Client: The target is a Staphylococcus protein of the staphylococcal accessory regulator family.

Target sequence: MKLEEALIVSNEVRKAIKRKSKLSAFDYYVWSELISIYIEQDSVIYIKSFVEGISQKTKIDKMKVVTSLKKLDYIGFIHKHKSDIDERKVYLSVDKKQYELFKDLSQSVTEQLKKLH

Starting nanobody, numbered sequentially like the target: QVQLQESGGGLVQAGGSLRLSCAASGTSISPYTMGWYRQAPGKEREFVAAINSLDRTKYADSVKGRFTISRDNAKNTVYLQMNSLKPEDTAVYYCAVRLGLSGNLGDVDYWGQGTQVTVSS

Modelled complex:
């Protein structure tokens, strides 16, 4: 794939995500990463560990990841929980309605991108 | 705050079945991972089963194939179906809210009061 074709595709992906979800591409990425981890891992997902992992993988500042998670929680796309056993521990989860919403939006974005052939 | 009330315990013959229920109040269980633990006399409390918000489950090796954890979010209730019961299953069974699916005791956020299960030979 040529660079200019990749840039066009990238822009169309960004537009589709924004249109369907009102999220930036980065917010959508953070959301998709959390869901992927949540469906596959048994361990608790602490916000601090998740933020560190995303920041290391993407080289994007931790604060931008934290801001993205706050937005996702505020709009009801994920759950942030404060632990009663240690109030400094914040952990993350995804319920069935949120998972189904992600699957529906992901499918909608994918279908829109297929039409760009 | 979450309140957990277990029921369904009792005396049963070996090979028999029981179904435990854990009714939660104070919040919806739908976003949480729920679990069952048990404690026999003179032993440490041990993990039995857990179910997360997406219905993924994990079981202790000692109960796999015999016990089934389930949840009904509309009734705000978690169940433990116990089949093919053995005398070594005798214990107080506790419902719990967990931080994740791992059986680590340090990841239990809330405990219920417990219900006695006694399996006679």
């Amino acid at each position: 794939m040529k660079l200019e074709e990749a840039l066009i595709v990238s822009n169309e992906v960004r537009k589709a995500i924004k249109r369907k979800s009102k999220l930036s591409a980065f917010d959508y990425y953070v959301w998709s990463e959390l869901i992927s981890i949540y469906i596959e891992q048994d361990s608790v997902i602490y916000i601090k560990s998740f933020v560190e992992g995303i920041s290391q993988k993407t080289k994007i500042d931790k604060m931008k990841v934290v801001t993205s998670l706050k937005k996702l929680d505020y709009i009801g796309f994920i759950h942030k929980h404060k632990s009663d056993i240690d109030e400094r521990k914040v952990y993350l989860s995804v319920d069935k309605k949120q998972y189904e919403l992600f699957k529906d939006l992901s499918q909608s974005v994918t279908e829109q991108l297929k039409k760009l052939h | 705050q979450v309140q957990l009330q277990e029921s369904g315990g009792g005396l049963v013959q070996a090979g028999g079945s029981l179904r435990l229920s854990c009714a939660a109040s104070g919040t919806s269980i739908s976003p949480y991972t729920m679990g069952w633990y048990r404690q026999a006399p003179g032993k440490e409390r041990e993990f039995v089963a857990a179910i997360n918000s997406l219905d993924r489950t994990k079981y202790a090796d000692s109960v796999k194939g015999r016990f089934t954890i389930s949840r009904d979010n509309a009734k705000n209730t978690v169940y433990l179906q116990m089949n093919s019961l053995k005398p070594e299953d005798t214990a107080v069974y506790y419902c719990a809210v967990r931080l994740g699916l791992s059986g680590n005791l340090g990841d239990v956020d809330y405990w219920g009061q417990g219900t006695q299960v006694t399996v006679s030979s």

Consultant: However plausible they look, all the structures and binding effects here are computed, not measured.

Client: Evaluate the effect on affinity of S to V at position 102, in CDR3.

Consultant: The binder's S102 makes a backbone-to-backbone hydrogen bond with the target's D42. Predicted affinity increases, so this variant becomes the working design. Valine keeps the bond and packs against the target's D42 and S43, probably adding a snug nonpolar contact along that loop.

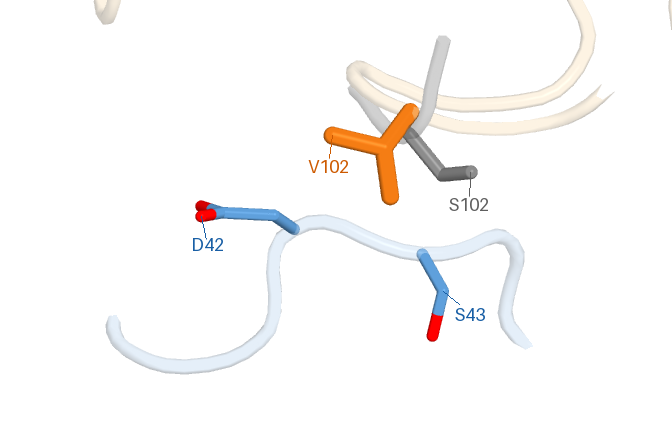
S to V at position 102 beside the target's D42 and S43, with the old side chain gray, the new one orange and target residues blue. Here and below, any dashes link polar atoms that lie close in one sampled model; some don't hold up in repeat predictions, and the text doesn't count them.

Client: Does L to M at position 99 give the target a stronger partner than the working design?

Consultant: L99, in CDR3, rests on the target's strand residues V44, Y46 and Y91 or the loop leading into them. The prediction is a far weaker partner, with no reliable placement on the target. In these surroundings, flexible methionine may fill the patch less well than branched leucine.

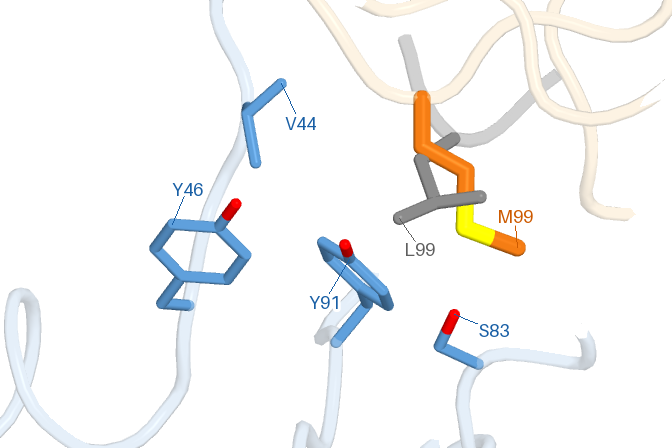
L to M at position 99, with the target's V44, Y46, S83 and Y91.

Client: Tell me whether affinity is gained or lost with S to G at position 53, V to A at 108 and D to L at 109.

Consultant: S53, in CDR2, hydrogen-bonds to the target's Y38 and V94 backbone. In CDR3, V108 grazes the target's I85, while D109 bonds to its S83 and the backbone of D84 and I85. The variant loses much of its predicted affinity and has no dependable pose. Removing two polar anchors is a plausible cause, but the three effects cannot be separated.

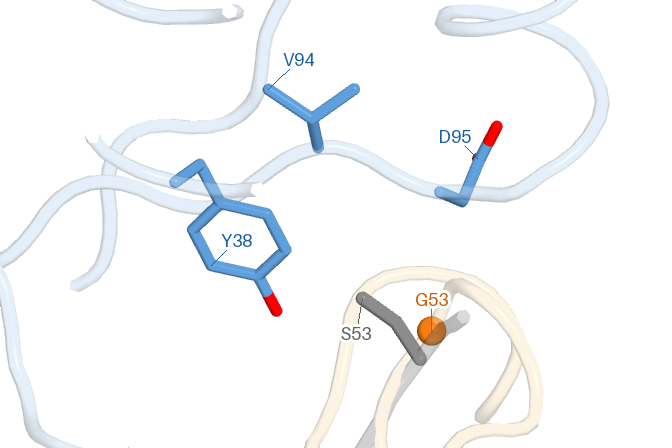
S to G at position 53, with the target's Y38, V94 and D95.

Client: Good or bad for binding: P to Y at position 31?

Consultant: P31, in CDR1, lies against the target's H79 and H81, and its backbone bonds to the target's S93. Very bad, by prediction, and the complex becomes uncertain. Proline's compact ring probably both shapes the loop and fits a space too tight for tyrosine.

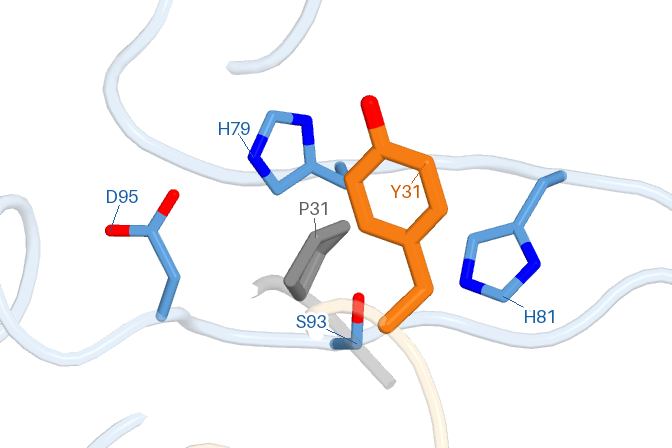
P to Y at position 31, with the target's H79, H81, S93 and D95.

Client: Would you expect D to T at position 55, L to F at 99 and G to P at 100, together, to help the binder engage?

Consultant: D55, in CDR2, forms a salt bridge with the target's K96. L99 covers the V44, Y46 and Y91 patch, and G100 brushes the target's D42 and V44. No, they should hinder engagement greatly, and no convincing pose emerges. The lost charge, the bulkier ring or the stiffened backbone could each contribute.

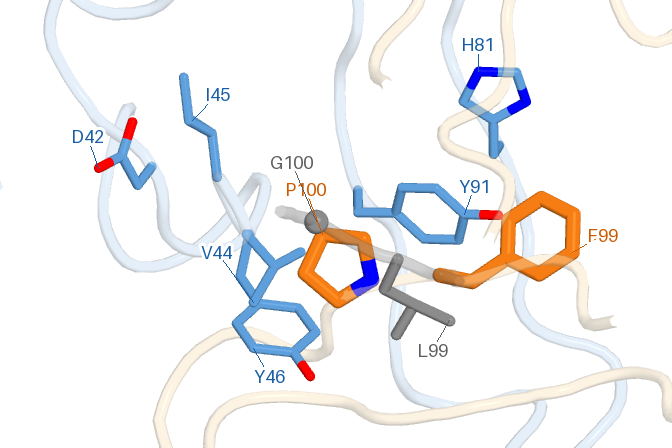
L to F at position 99 and G to P at 100, overlaid on the earlier pose, with the target's D42, V44, Y46 and Y91.

Client: Does V to T at position 102 compromise binding relative to the working design?

Consultant: V102 touches the target's D42 and S43 and shares a backbone hydrogen bond with D42. Yes, predicted binding is weaker. Threonine still touches both, but the bond disappears. It has nearly valine's shape, so trading a methyl for a hydroxyl seems to matter. Valine stays.

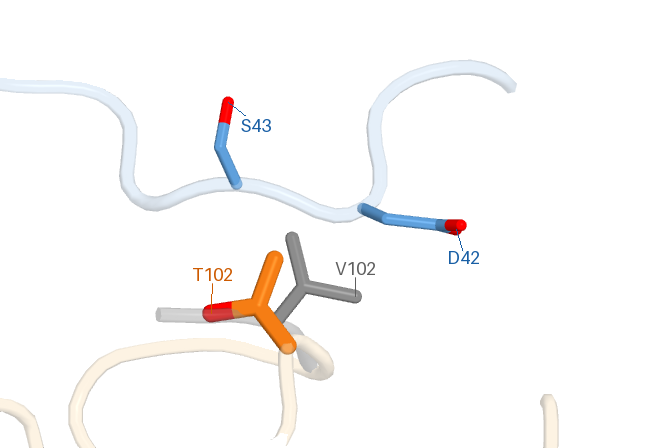
V to T at position 102, with the target's D42 and S43.

Client: What happens to affinity with P to N at position 31, S to T at 53 and V to R at 102?

Consultant: P31 meets the target's H79 and H81, S53 bonds to its Y38 and V94, and V102 lies along its D42 and S43. Predicted affinity decreases sharply, and the binder's placement is unresolved. All three CDRs change at contact points, so no single substitution can be blamed.

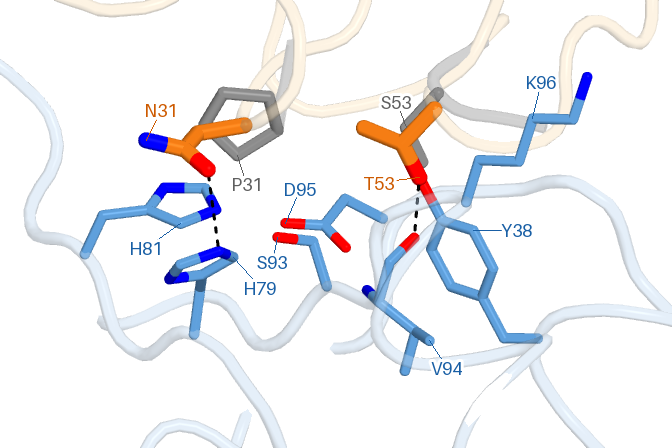
S to T at position 53 and P to N at 31, with target residues including Y38, H79, H81 and V94.

Client: Is the binder a stronger partner with K to F at position 58?

Consultant: K58, in CDR2, lies against the target's D42 and forms a salt bridge with it. No, it is modelled as a much weaker one, lacking a trustworthy pose. Phenylalanine cannot pair with a carboxylate, which likely explains the loss.

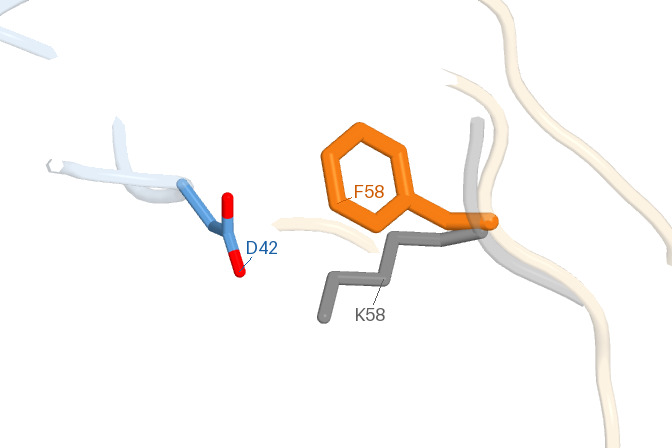
K to F at position 58, overlaid on the earlier pose, with the target's D42.

Client: Does D to F at position 107 gain or lose affinity?

Consultant: D107, in CDR3, hydrogen-bonds to the target's Y46. The variant is predicted to lose a great deal. The new ring settles on the target's V44, while the binder's L99 loses contact with Y46 and its K58 stops packing on D42. Besides removing a bond, the ring may disturb its neighbors, so an added hydrophobic contact need not pay off.

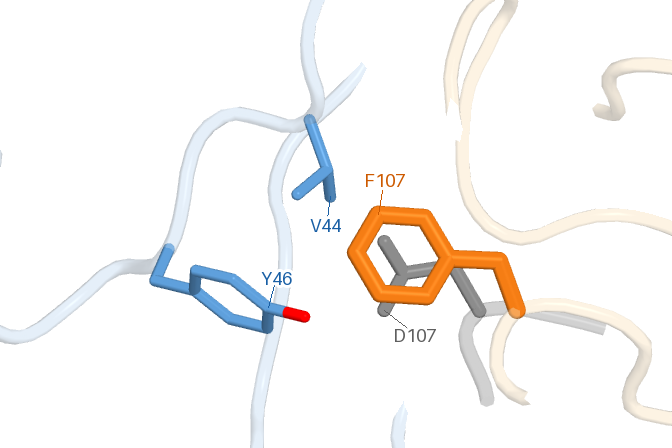
D to F at position 107, with the target's V44 and Y46.

Client: Is R to W at position 98 good or bad for binding?

Consultant: R98, in CDR3, makes only glancing contact with the target's Y91. It is very bad in the prediction, which gives no reliable complex. The contacts don't explain this; arginine may support the loop's own shape.

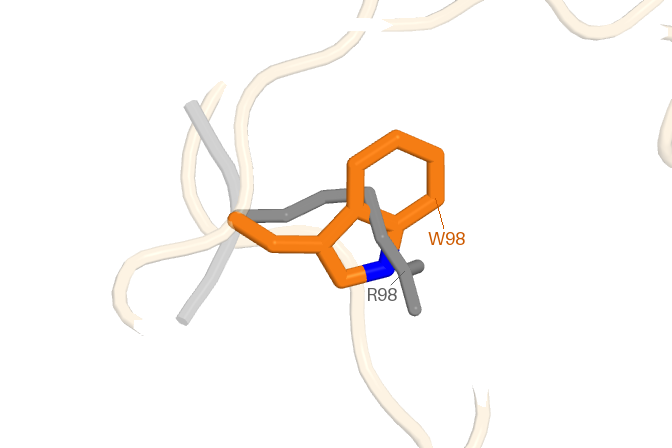
R to W at position 98, with no target residue close enough to draw.

Client: Should G to N at position 106 help engagement?

Consultant: G106, also in CDR3, just skims the target's I85. No, it is expected to hinder engagement severely. Asparagine finds no steady target contact, and the binder's L99 loses touch with the target's Y46. Perhaps glycine permits a loop shape that positions residue 99.

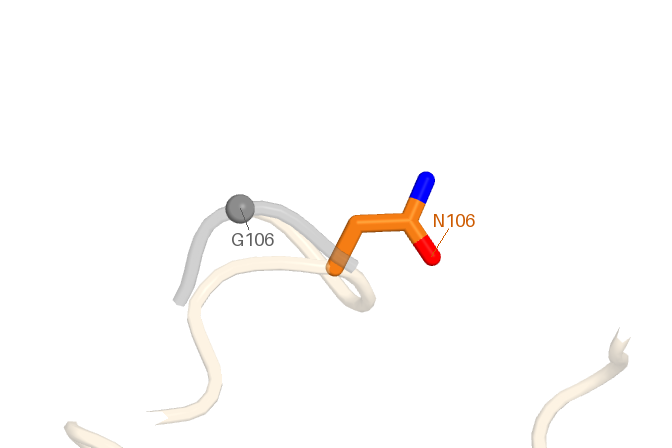
G to N at position 106, with the old binder overlaid on the new pose and no target residue close enough to draw.

Client: Is binding compromised by S to Y at position 30, S to A at 53 and L to V at 99?

Consultant: S30, in CDR1, hardly reaches the target's D95. S53 bonds to the target's Y38 and V94, and L99 covers its V44, Y46 and Y91. Yes, predicted binding suffers heavily, with no credible pose. Alanine lacks the hydroxyl and valine has less reach, though neither effect is isolated from the added tyrosine.

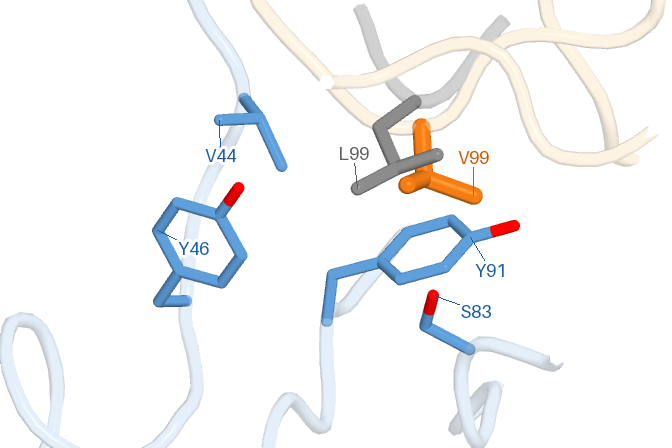
L to V at position 99, overlaid on the earlier pose, with the target's V44, Y46, S83 and Y91.

Client: Evaluate R to K at position 56, D to Q at 107 and D to E at 109.

Consultant: R56, in CDR2, bonds to the target's I39 backbone and forms a salt bridge with its D42. D107 bonds to the target's Y46, and D109 to its S83 and the backbone of D84 and I85. Predicted affinity increases greatly, and all three enter the working design. K56 preserves both interactions, while Q107 only brushes the target's V44, Y46 and I85. E109 keeps the hydrogen bonds and adds packing on I85. Its extra reach may suit that loop, but the credit belongs to the set.

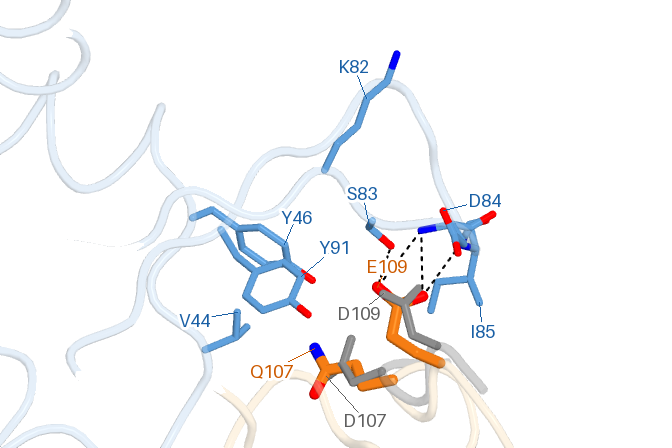
D to E at position 109 and D to Q at 107, with target residues including Y46, S83, D84 and I85.

Client: On this working design, does L to M at position 99 make a stronger partner?

Consultant: L99 still rests on the target's V44, Y46 and Y91. Yes, the prediction is a stronger partner, and methionine is kept. It holds those contacts and reaches the target's I85, while the binder's E109 gains a hydrogen bond and packing with Y91. The same substitution fared badly before, so its value evidently depends on context, most likely the changes at 107 and 109.

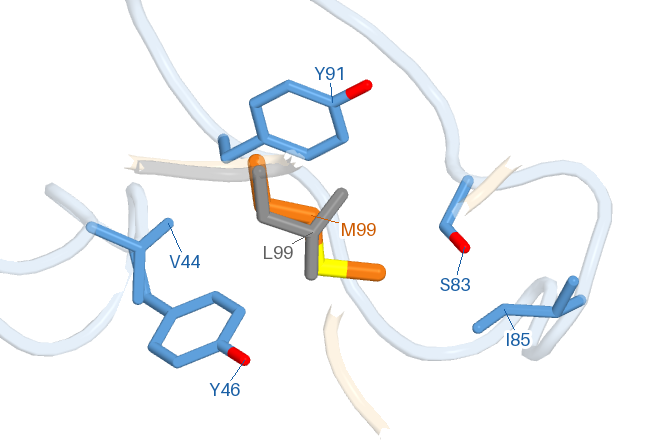
L to M at position 99, with the target's V44, Y46, S83, I85 and Y91.

Client: Tell me whether K to L at position 56 gains or loses affinity.

Consultant: K56 bonds to the target's I39 backbone and pairs with its D42. The variant loses predicted affinity. Leucine makes neither interaction and only grazes I39. Arginine and lysine both manage the two, which suggests this site needs a positively charged hydrogen-bond donor.

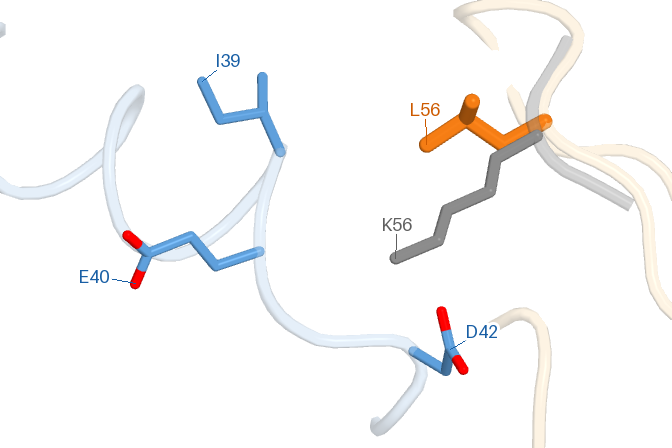
K to L at position 56, with the target's I39, E40 and D42.

Client: Good or bad for binding: G to V at position 100?

Consultant: G100 lightly touches the target's D42 and V44. Very bad, as modelled, with no settled pose. A branched side chain may crowd that loop or distort the binder's backbone just before L101 and V102, which both bond to the target's D42.

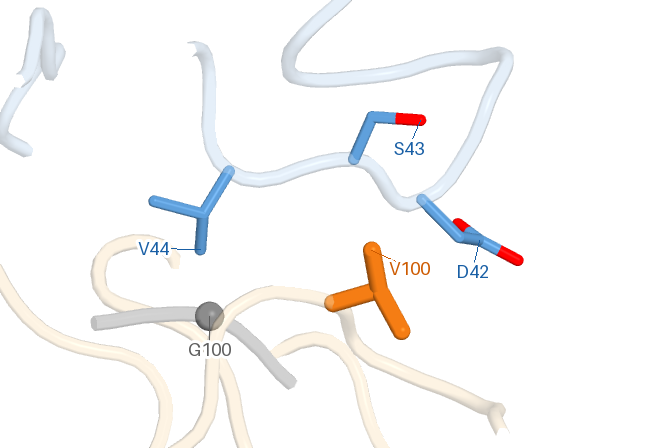
G to V at position 100, with the target's D42, S43 and V44.

Client: Which design is best overall?

Consultant: The one with K56, M99, V102, Q107 and E109. It is predicted to bind far better than the start, with a confidently modelled interface in which Q107 also hydrogen-bonds to the target's Y46.

Final sequence: QVQLQESGGGLVQAGGSLRLSCAASGTSISPYTMGWYRQAPGKEREFVAAINSLDKTKYADSVKGRFTISRDNAKNTVYLQMNSLKPEDTAVYYCAVRMGLVGNLGQVEYWGQGTQVTVSS

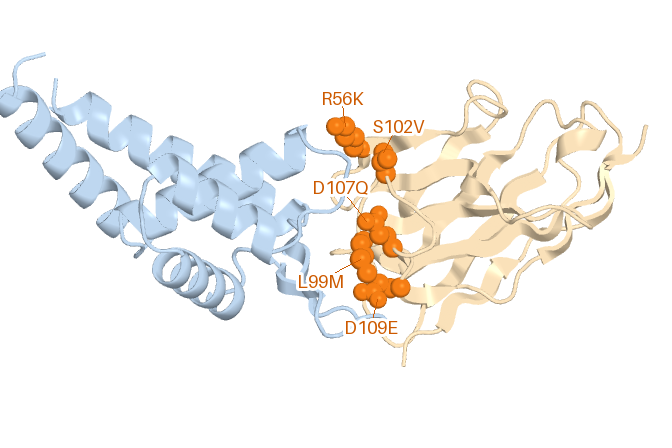
The whole final complex, with the target pale blue, the binder pale orange and side chains that differ from the start as orange spheres.

Client: What does this target want from a binder?

Consultant: The predictions favor surrounding the target's D42 with positive side chains at binder positions 56 and 58 and backbone hydrogen bonds from 101 and 102, with valine preferred at 102. They favor an aliphatic residue at 99 over the target's V44, Y46 and Y91, methionine only in the company of K56, Q107 and E109. An acid at 109 anchors the target's S83 to I85 loop, helped by the binder's Y110.

Elsewhere, the best design retains P31 and Y32 against the target's histidine patch, S53 bonded to its Y38 and V94, L54 packed between its Y38 and Y99, and D55 paired with its K96. The predictions disfavor aromatic replacements at binder positions 31, 58, 98 and 107, removing the charge at 56, and replacing the glycines at 100 and 106, even though these scarcely touch the target.